The surface this binder covers has two characters. One part is rich in arginines, which carry positive charge. The other is a nonpolar stretch built around a tryptophan, a leucine and several prolines. It belongs to a lasso peptide biosynthesis protein from Falsiroseomonas, and the binder is a 70-residue minibinder.

Target sequence: MILAQARRFLETVWPEWHAERGRPLPAIPSTGTCGRSACFLQRVLAEAGQEARIRHGWFLAPGRPPARHAWVESTGLILDLTADQFGAPPLLGCPAPDARYRPGTDTADPSFQAARAVAVAAIWPRWQAATFLQSGGHPPG

Starting binder sequence: MVKATNKAEALIEMKELVKEIVSTYPVGSQKWVDLFIELYEDAEELGFSVSEDDDGNIEEARRFLSYIFG

Folding the sequences together gives this model.
Amino acid sequence: MILAQARRFLETVWPEWHAERGRPLPAIPSTGTCGRSACFLQRVLAEAGQEARIRHGWFLAPGRPPARHAWVESTGLILDLTADQFGAPPLLGCPAPDARYRPGTDTADPSFQAARAVAVAAIWPRWQAATFLQSGGHPPG
Amino acid sequence: MVKATNKAEALIEMKELVKEIVSTYPVGSQKWVDLFIELYEDAEELGFSVSEDDDGNIEEARRFLSYIFG
């Protein structure tokens, strides 16, 4: 259930990320957070010993133009904690390929990748503390 | 798809291309999807922000998308 834990944790983080940008909280709090959220999930999985990569491309929803999107792929699965910004379920785990996800070229701008890593590093001790409390006082591994 | 090489001309051209795509192809058809993706990739190569999910670019992307679709 690490995906559900990660989603619930991110729900506590998203208001802070929107406030950092000087914005009111959107009606759907995951809106505009997919890059940072994918970066966070990738690290959660990697620290748990699970290979994961961030994919960039397009999310395809009925009646909407394609939307630039970032998600995680791991062990043949698409893992996405922010697709509810597009009207999809808030927690998606499905086999790759999936008709909603069109892979594209990765963003080449290293400054976006660095900013995402900094944002994830800033919340990481809170994640560790949250998982420690949930495990009954045993450090997550 | 986008022929202009400067951003001001390209922006005008892209707005016209969006009108053509919307008027020509059914919403969600394969061609409609492919043409929008091609347009967005050309925009990215010209330096436009098309991602509402990137740090520091959300407002820029929203203004761009609002312009070409509006």

All structures here are computer models, and the effects on binding are estimates drawn from them that no experiment has tested.

In the starting model, the binder's helix 2 lies on the nonpolar stretch: V33 packs on the target's L60, F36 on P66, and I37 and Y40 on W58 and P66. Acidic residues face the arginines: D34 pairs with R102, E44 with R68, and D55 with R21 and R36. Each variant below changes the parent, the best design so far, and replaces it only if predicted binding improves.

### Variant 1: D54->V, L65->Y

Problem: D54, in a loop, and L65, in helix 3, have no steady contact with the target. What happens when they become valine and tyrosine?

Solution: The pair is expected to enhance affinity, and it becomes the parent. V54 now packs on the target's R36, and its backbone hydrogen-bonds to R21 and to the backbone of G32. Y65 still finds no steady contact. A nonpolar side chain may suit position 54 better, but the two replacements are not separated.

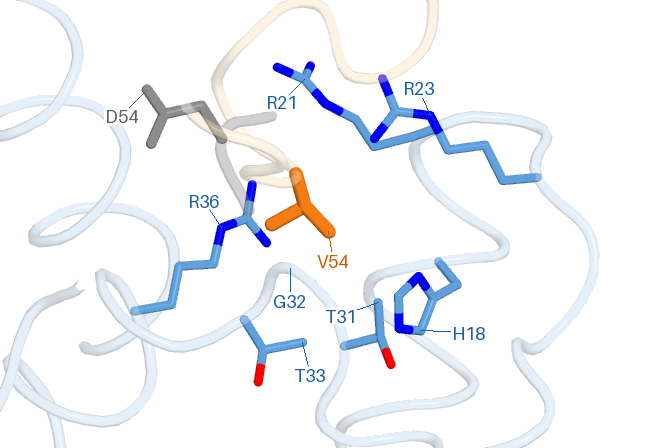
Close-up of D54->V, with the old side chain gray, the new one orange and target residues, including R21, G32 and R36, blue. Only one of the repeated predictions is pictured each time, with dashes for its possible hydrogen bonds; the discussion ignores those that don't recur across predictions.

### Variant 2: D55->Y, I58->M, F69->M

Problem: The parent's D55 forms a salt bridge with the target's R36 and packs on R36 and A115. In helix 3, I58 packs on R23 and F69 on P65. Can tyrosine and two methionines take over?

Solution: Predicted binding is greatly reduced, so the parent stays. The model offers no dependable placement, hence no new contacts to read. Losing the negative charge beside R36 probably hurts, though any of the three could contribute.

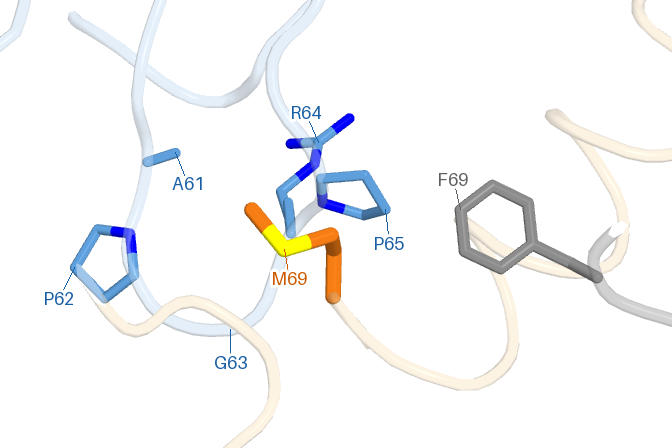
Close-up of F69->M, laid onto the parent's pose, with target residues including P65.

### Variant 3: Y40->L

Problem: Y40, in helix 2, packs on the target's W58 and P66. Does leucine serve as well there?

Solution: This replacement is computed to be favorable and is carried forward. L40 packs on the same two residues. Around it, E44 gains packing on W58, while Y65 now packs on P65 and hydrogen-bonds to the backbone of P66; W32 loses P65. Leucine is fully nonpolar, which may suit this patch, and the neighbors' gains may matter as much.

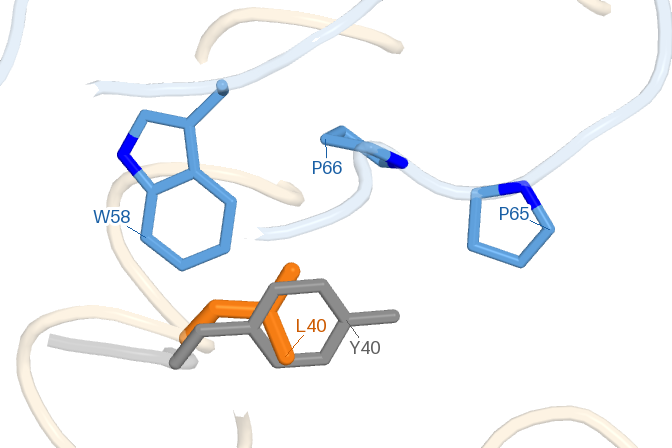
Close-up of Y40->L beside the target's W58, P65 and P66.

### Variant 4: V27->A, E52->F, R62->Y

Problem: V27 only grazes the target's G63, and E52 only grazes T31 and G32. R62, in helix 3, sits near R23, a like charge. Is there anything to gain from alanine, phenylalanine and tyrosine?

Solution: Predicted binding is essentially unchanged, and the parent stays. A27 has no steady contact, F52 brushes G32 and Y62 brushes T31, while V54 gains packing on G32. Slight contacts are traded for slight contacts, which probably explains the small effect.

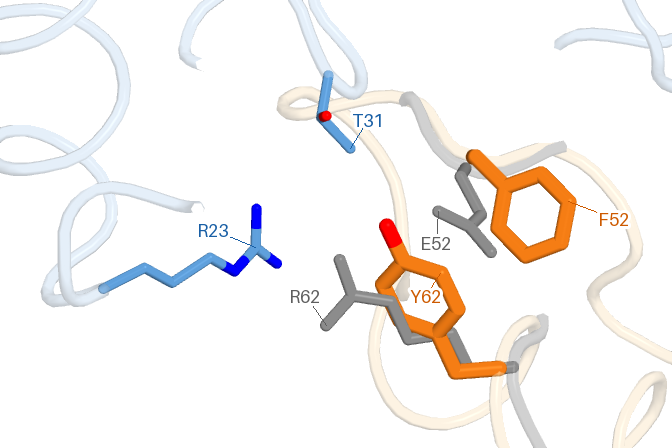
Close-up of E52->F and R62->Y near the target's R23 and T31.

### Variant 5: D53->F

Problem: D53, in a loop, packs on the target's F112 and forms a salt bridge with R116. Would an aromatic ring be a better partner?

Solution: The variant is expected to be a far weaker binder, and the parent stays. No dependable pose emerges. Phenylalanine cannot offer R116 a negative charge, a likely reason for the loss.

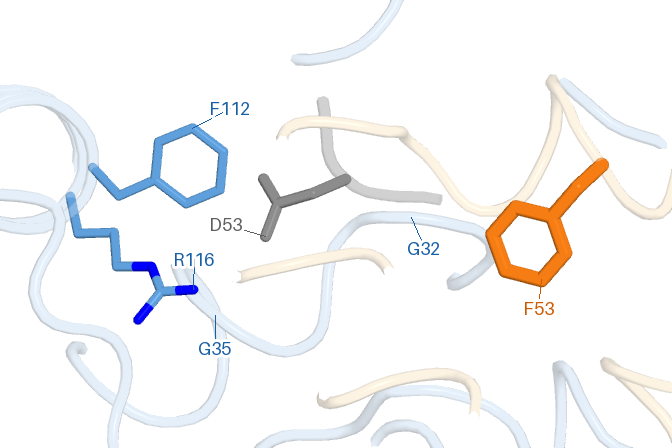
Close-up of D53->F, laid onto the parent's pose, with the target's F112 and R116.

### Variant 6: E44->D

Problem: E44, in helix 2, packs on the target's W58 and forms a salt bridge with R68. What if the acid is one carbon shorter?

Solution: Predicted binding is about unchanged, so the parent is kept. D44 still pairs with R68 but leaves W58. In exchange it packs on T107 and A108 and hydrogen-bonds to T107 and to the backbone of A108. The charge survives, and the other gains and losses seem to balance.

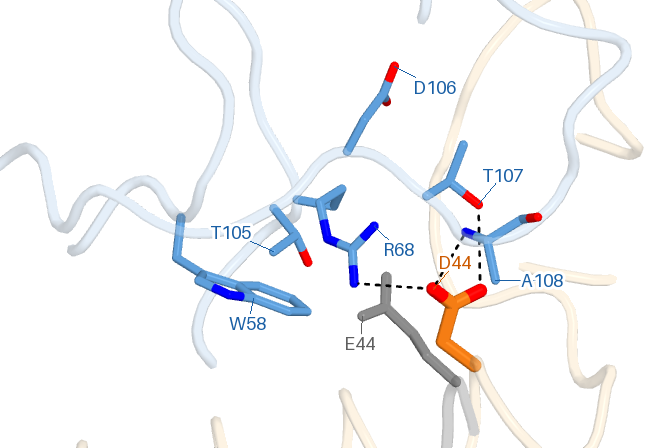
Close-up of E44->D near the target's R68, T107 and A108.

### Variant 7: E41->A, E52->D

Problem: E41, in helix 2, packs on and hydrogen-bonds to the target's W58, while E52 grazes T31 and G32. Can both be trimmed?

Solution: Predicted binding is much reduced, and the parent stays. The pose shifts, neither new residue has a steady contact, and E44 and Y65 lose their packing on W58 and P65. Alanine cannot replace the hydrogen bond to W58, a plausible cause, but E52->D is not ruled out.

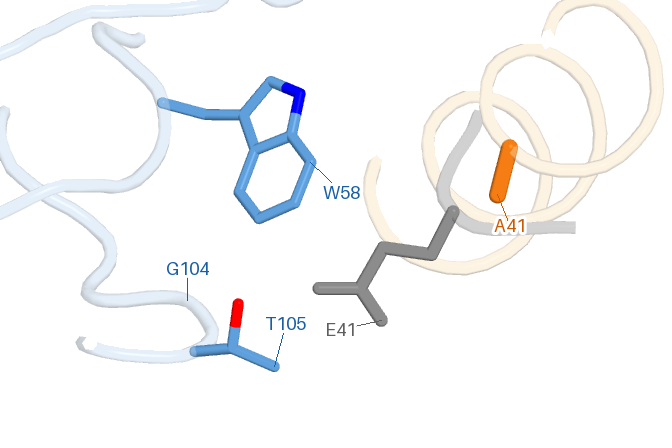
Close-up of E41->A near the target's W58, G104 and T105.

### Variant 8: E44->D, F69->L

Problem: E44->D returns, now with a leucine for F69, which packs on the target's P65. E44 still packs on W58 and pairs with R68. Does the combination hold up?

Solution: It is expected to reduce affinity, and the parent stays. D44 keeps R68 but not W58, and L69 still packs on P65. W32 gains P66 and F36 gains P65, while Y65 loses its hydrogen bond to P66. Since E44->D alone is nearly neutral, suspicion falls on F69->L or on the pairing; leucine lacks the aromatic ring.

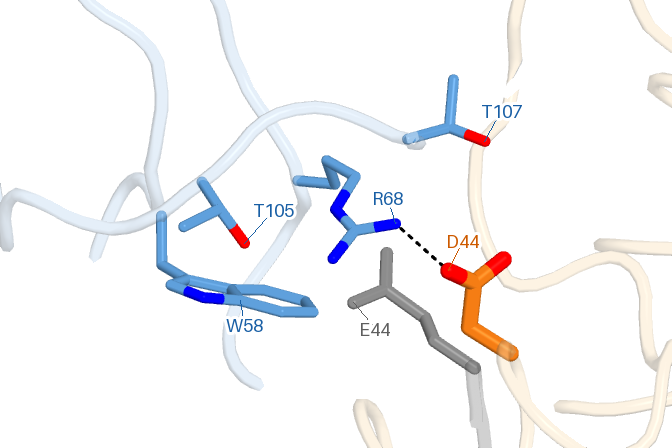
Close-up of E44->D near the target's W58, R68 and T107.

### Variant 9: D53->L

Problem: D53 still packs on the target's F112 and pairs with R116. How does leucine, nonpolar but not aromatic, fare here?

Solution: It is computed to be strongly unfavorable, and the parent stays. Again no dependable pose appears. As with phenylalanine, the missing negative charge is the likeliest reason.

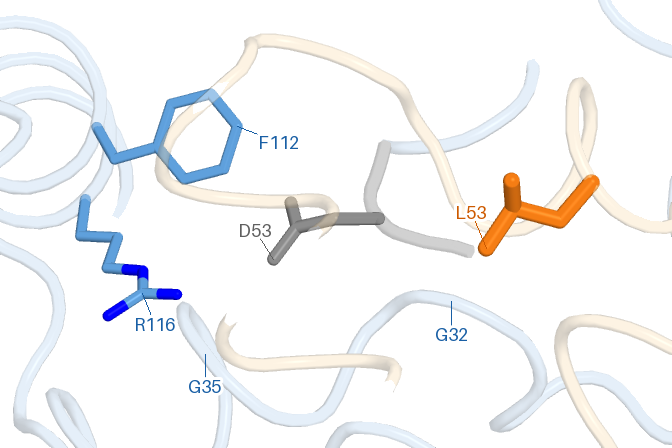
Close-up of D53->L, laid onto the parent's pose, with the target's F112 and R116.

### Variant 10: D55->W, R62->Q, Y65->V

Problem: D55 pairs with the target's R36 and packs on A115. R62 sits near R23, and Y65 packs on P65 and hydrogen-bonds to the backbone of P66. What follows from tryptophan, glutamine and valine?

Solution: The variant is expected to be a far weaker binder, and the parent stays. The model gives no dependable pose. D55 loses its charge and Y65 its polar group, so either could plausibly matter, but the effects cannot be separated.

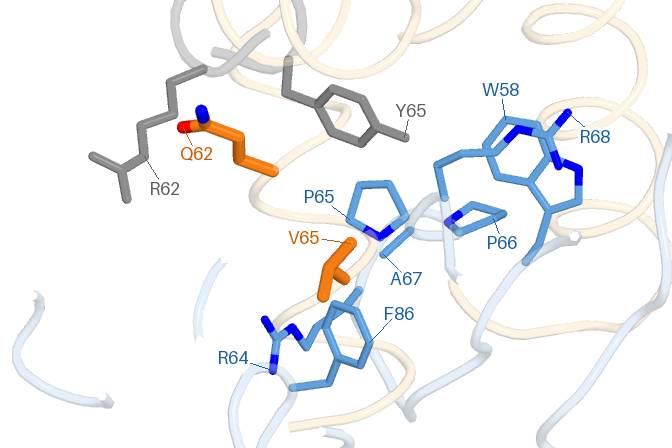
Close-up of Y65->V and R62->Q, laid onto the parent's pose, with target residues including P65 and P66.

### Variant 11: V33->Y, L40->Y, G56->S

Problem: V33 packs on the target's L60, L40 on W58 and P66, and G56 grazes F112. Do two tyrosines and a serine improve on them?

Solution: Predicted binding is roughly unchanged, and the parent stays. Y33 packs on L60 and P66 and hydrogen-bonds to the backbone of A61; Y40 keeps W58 and P66; S56 grazes R23 and F112. V27, W32 and D53 gain contacts with G63, P65 and the backbone of G35, but Y65 loses both of its own. The gains and losses may cancel.

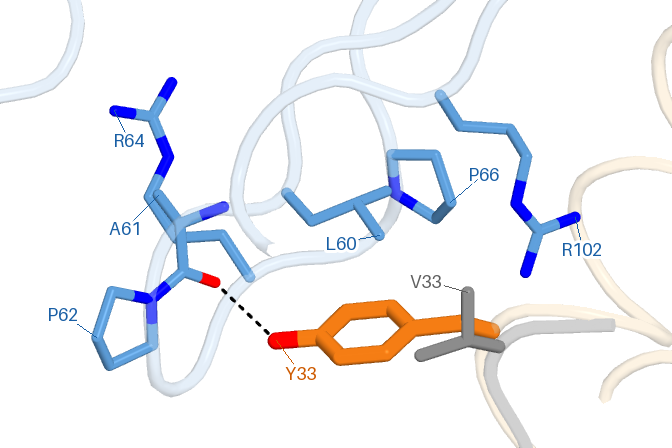
Close-up of V33->Y near the target's L60, A61 and P66.

### Variant 12: E41->R, S51->Y, R62->Y

Problem: E41 packs on and hydrogen-bonds to the target's W58, S51 packs on R68, and R62 sits near R23. Can arginine and two tyrosines do more?

Solution: Predicted binding is greatly reduced, and the parent stays. R41 merely brushes W58, G104 and T105; Y51 still packs on R68, and Y62 grazes T31. W32 gains P66 and F36 gains P65, but E44 leaves W58. Reversing the charge at 41 may be costly, though position 51 changes too.

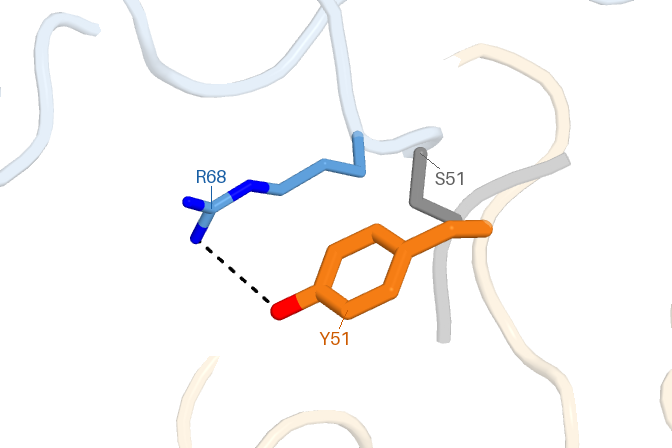
Close-up of S51->Y beside the target's R68.

### Variant 13: D53->K, V54->Q, F69->L

Problem: D53 packs on the target's F112 and pairs with R116. V54 packs on R36, with backbone hydrogen bonds to R21 and G32, and F69 packs on P65. What do lysine, glutamine and leucine do?

Solution: The set is computed to be strongly unfavorable, and the parent stays. K53 packs on R68, a like charge, and hydrogen-bonds to T107. Q54 only grazes F112, while L69 keeps P65. W32 and F36 gain P66 and P65, but E44 loses W58 and D55 loses R36. Positive charge at 53 probably repels the arginines, but blame is shared.

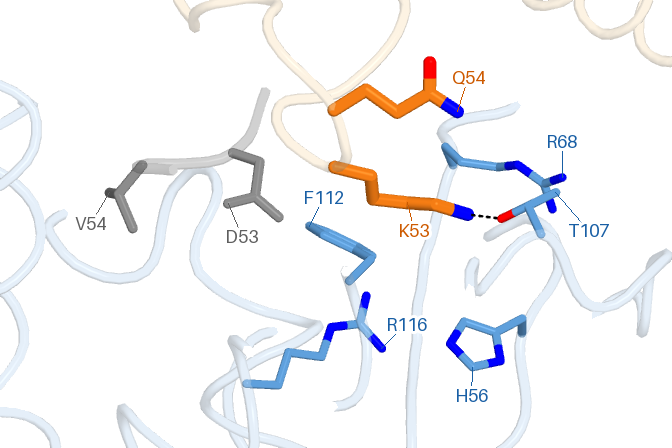
Close-up of V54->Q and D53->K near target residues R68, T107, F112 and R116.

### Variant 14: Q30->L, E52->L, D53->E

Problem: Q30, in helix 2, has no steady contact. E52 grazes the target's T31 and G32, and D53 packs on F112 and pairs with R116. What if two become leucine and the aspartate becomes glutamate?

Solution: The trio is expected to enhance affinity and becomes the parent. E53 keeps R116 and F112 and adds packing on G32, T33 and C34. L30 brushes R102, and L52 lightly touches R23, T31, G32, Q85 and F86. V50 gains W58 and V54 gains A108 and F112, while E41 and E44 lose packing on W58 and V54 loses its bond to R21. The longer acid may reach more while keeping its charge, but the leucines could also help.

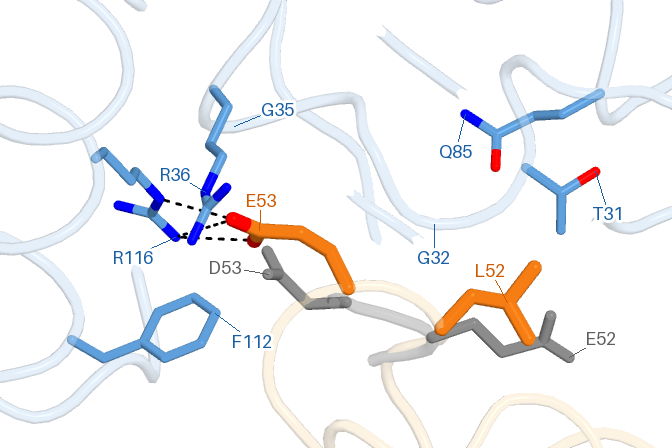
Close-up of D53->E and E52->L near target residues including G32, F112 and R116.

### Variant 15: E41->D

Problem: In the new parent, E41 only grazes the target's W58 and R68. Does shortening it by one carbon matter?

Solution: Predicted binding is much reduced, and the parent stays. The model finds no dependable pose. The charge is retained and the lost contacts are slight, so the contacts do not explain so large an effect.

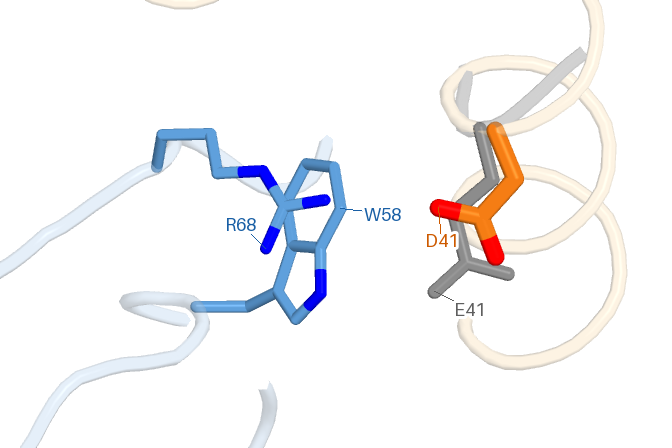
Close-up of E41->D, laid onto the parent's pose, with the target's W58 and R68.

### Variant 16: E41->Q, V54->A

Problem: E41 grazes the target's W58 and R68, and V54 packs on A108 and F112. What happens with glutamine and alanine?

Solution: The variant is expected to be a far weaker binder, and the parent stays. Q41 packs on W58, and A54 makes backbone hydrogen bonds to R21 and G32. D55 packs on R21 and pairs with R21 and R36, but E53 loses G32, T33 and C34. Alanine's smaller side chain gives up V54's packing, a possible factor, though the change at 41 is not separated from it.

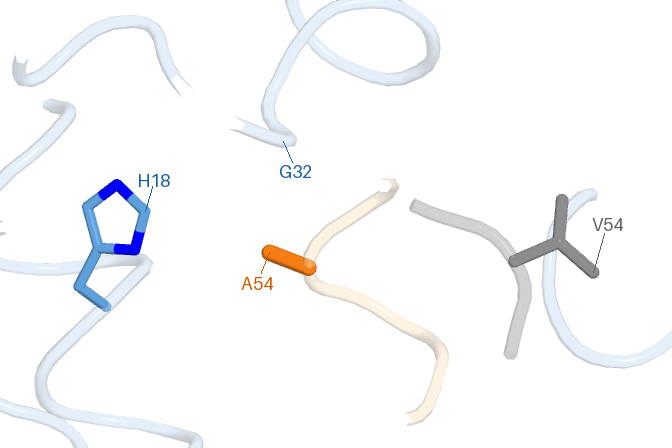
Close-up of V54->A near the target's H18 and G32.

### The best design and what the target wants

The best design is the parent from variant 14, carrying Q30->L, Y40->L, E52->L, D53->E, D54->V and L65->Y. It is predicted to bind far better than the start.

Final binder sequence: MVKATNKAEALIEMKELVKEIVSTYPVGSLKWVDLFIELLEDAEELGFSVSLEVDGNIEEARRFYSYIFG

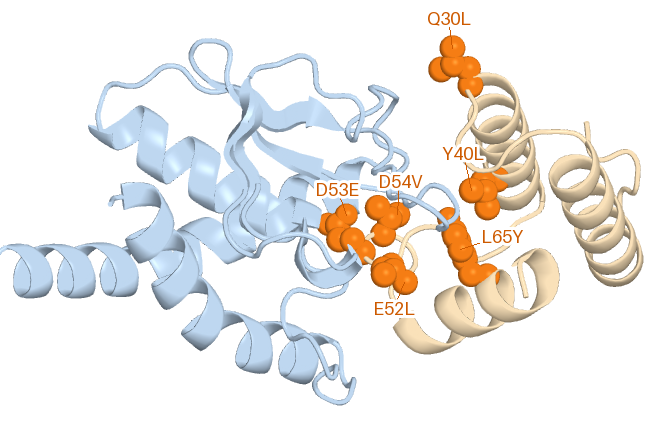
The whole final complex, with the target pale blue, the binder pale orange and the side chains that differ from the start as orange spheres.

The predictions favor negative charge facing the target's arginines. Position 53 needs an acid near R116: phenylalanine and leucine each fail alone, and lysine fails in company. Glutamate appears in the best design, though it arrives with two leucines. Position 44 accepts either acid opposite R68. D55 looks worth keeping near R36, but its aromatic replacements are only tried alongside others. D34, paired with R102, is never varied.

Against W58, L60 and the prolines, the predictions favor nonpolar side chains at 33, 36, 37 and 40. Leucine at 40 is the clear single gain, though tyrosine returns there in a neutral trio. Tyrosine at 65 and phenylalanine at 69 both meet P65; every set that replaces either is predicted to be weaker, without isolating the cause. Valine at 54 also looks useful, with the same caution.

Position 41 is the puzzle. Aspartate alone is predicted to be very costly, and alanine, arginine and glutamine all appear in much weaker combinations, so glutamate is best left in place even though its modeled contacts do not show why.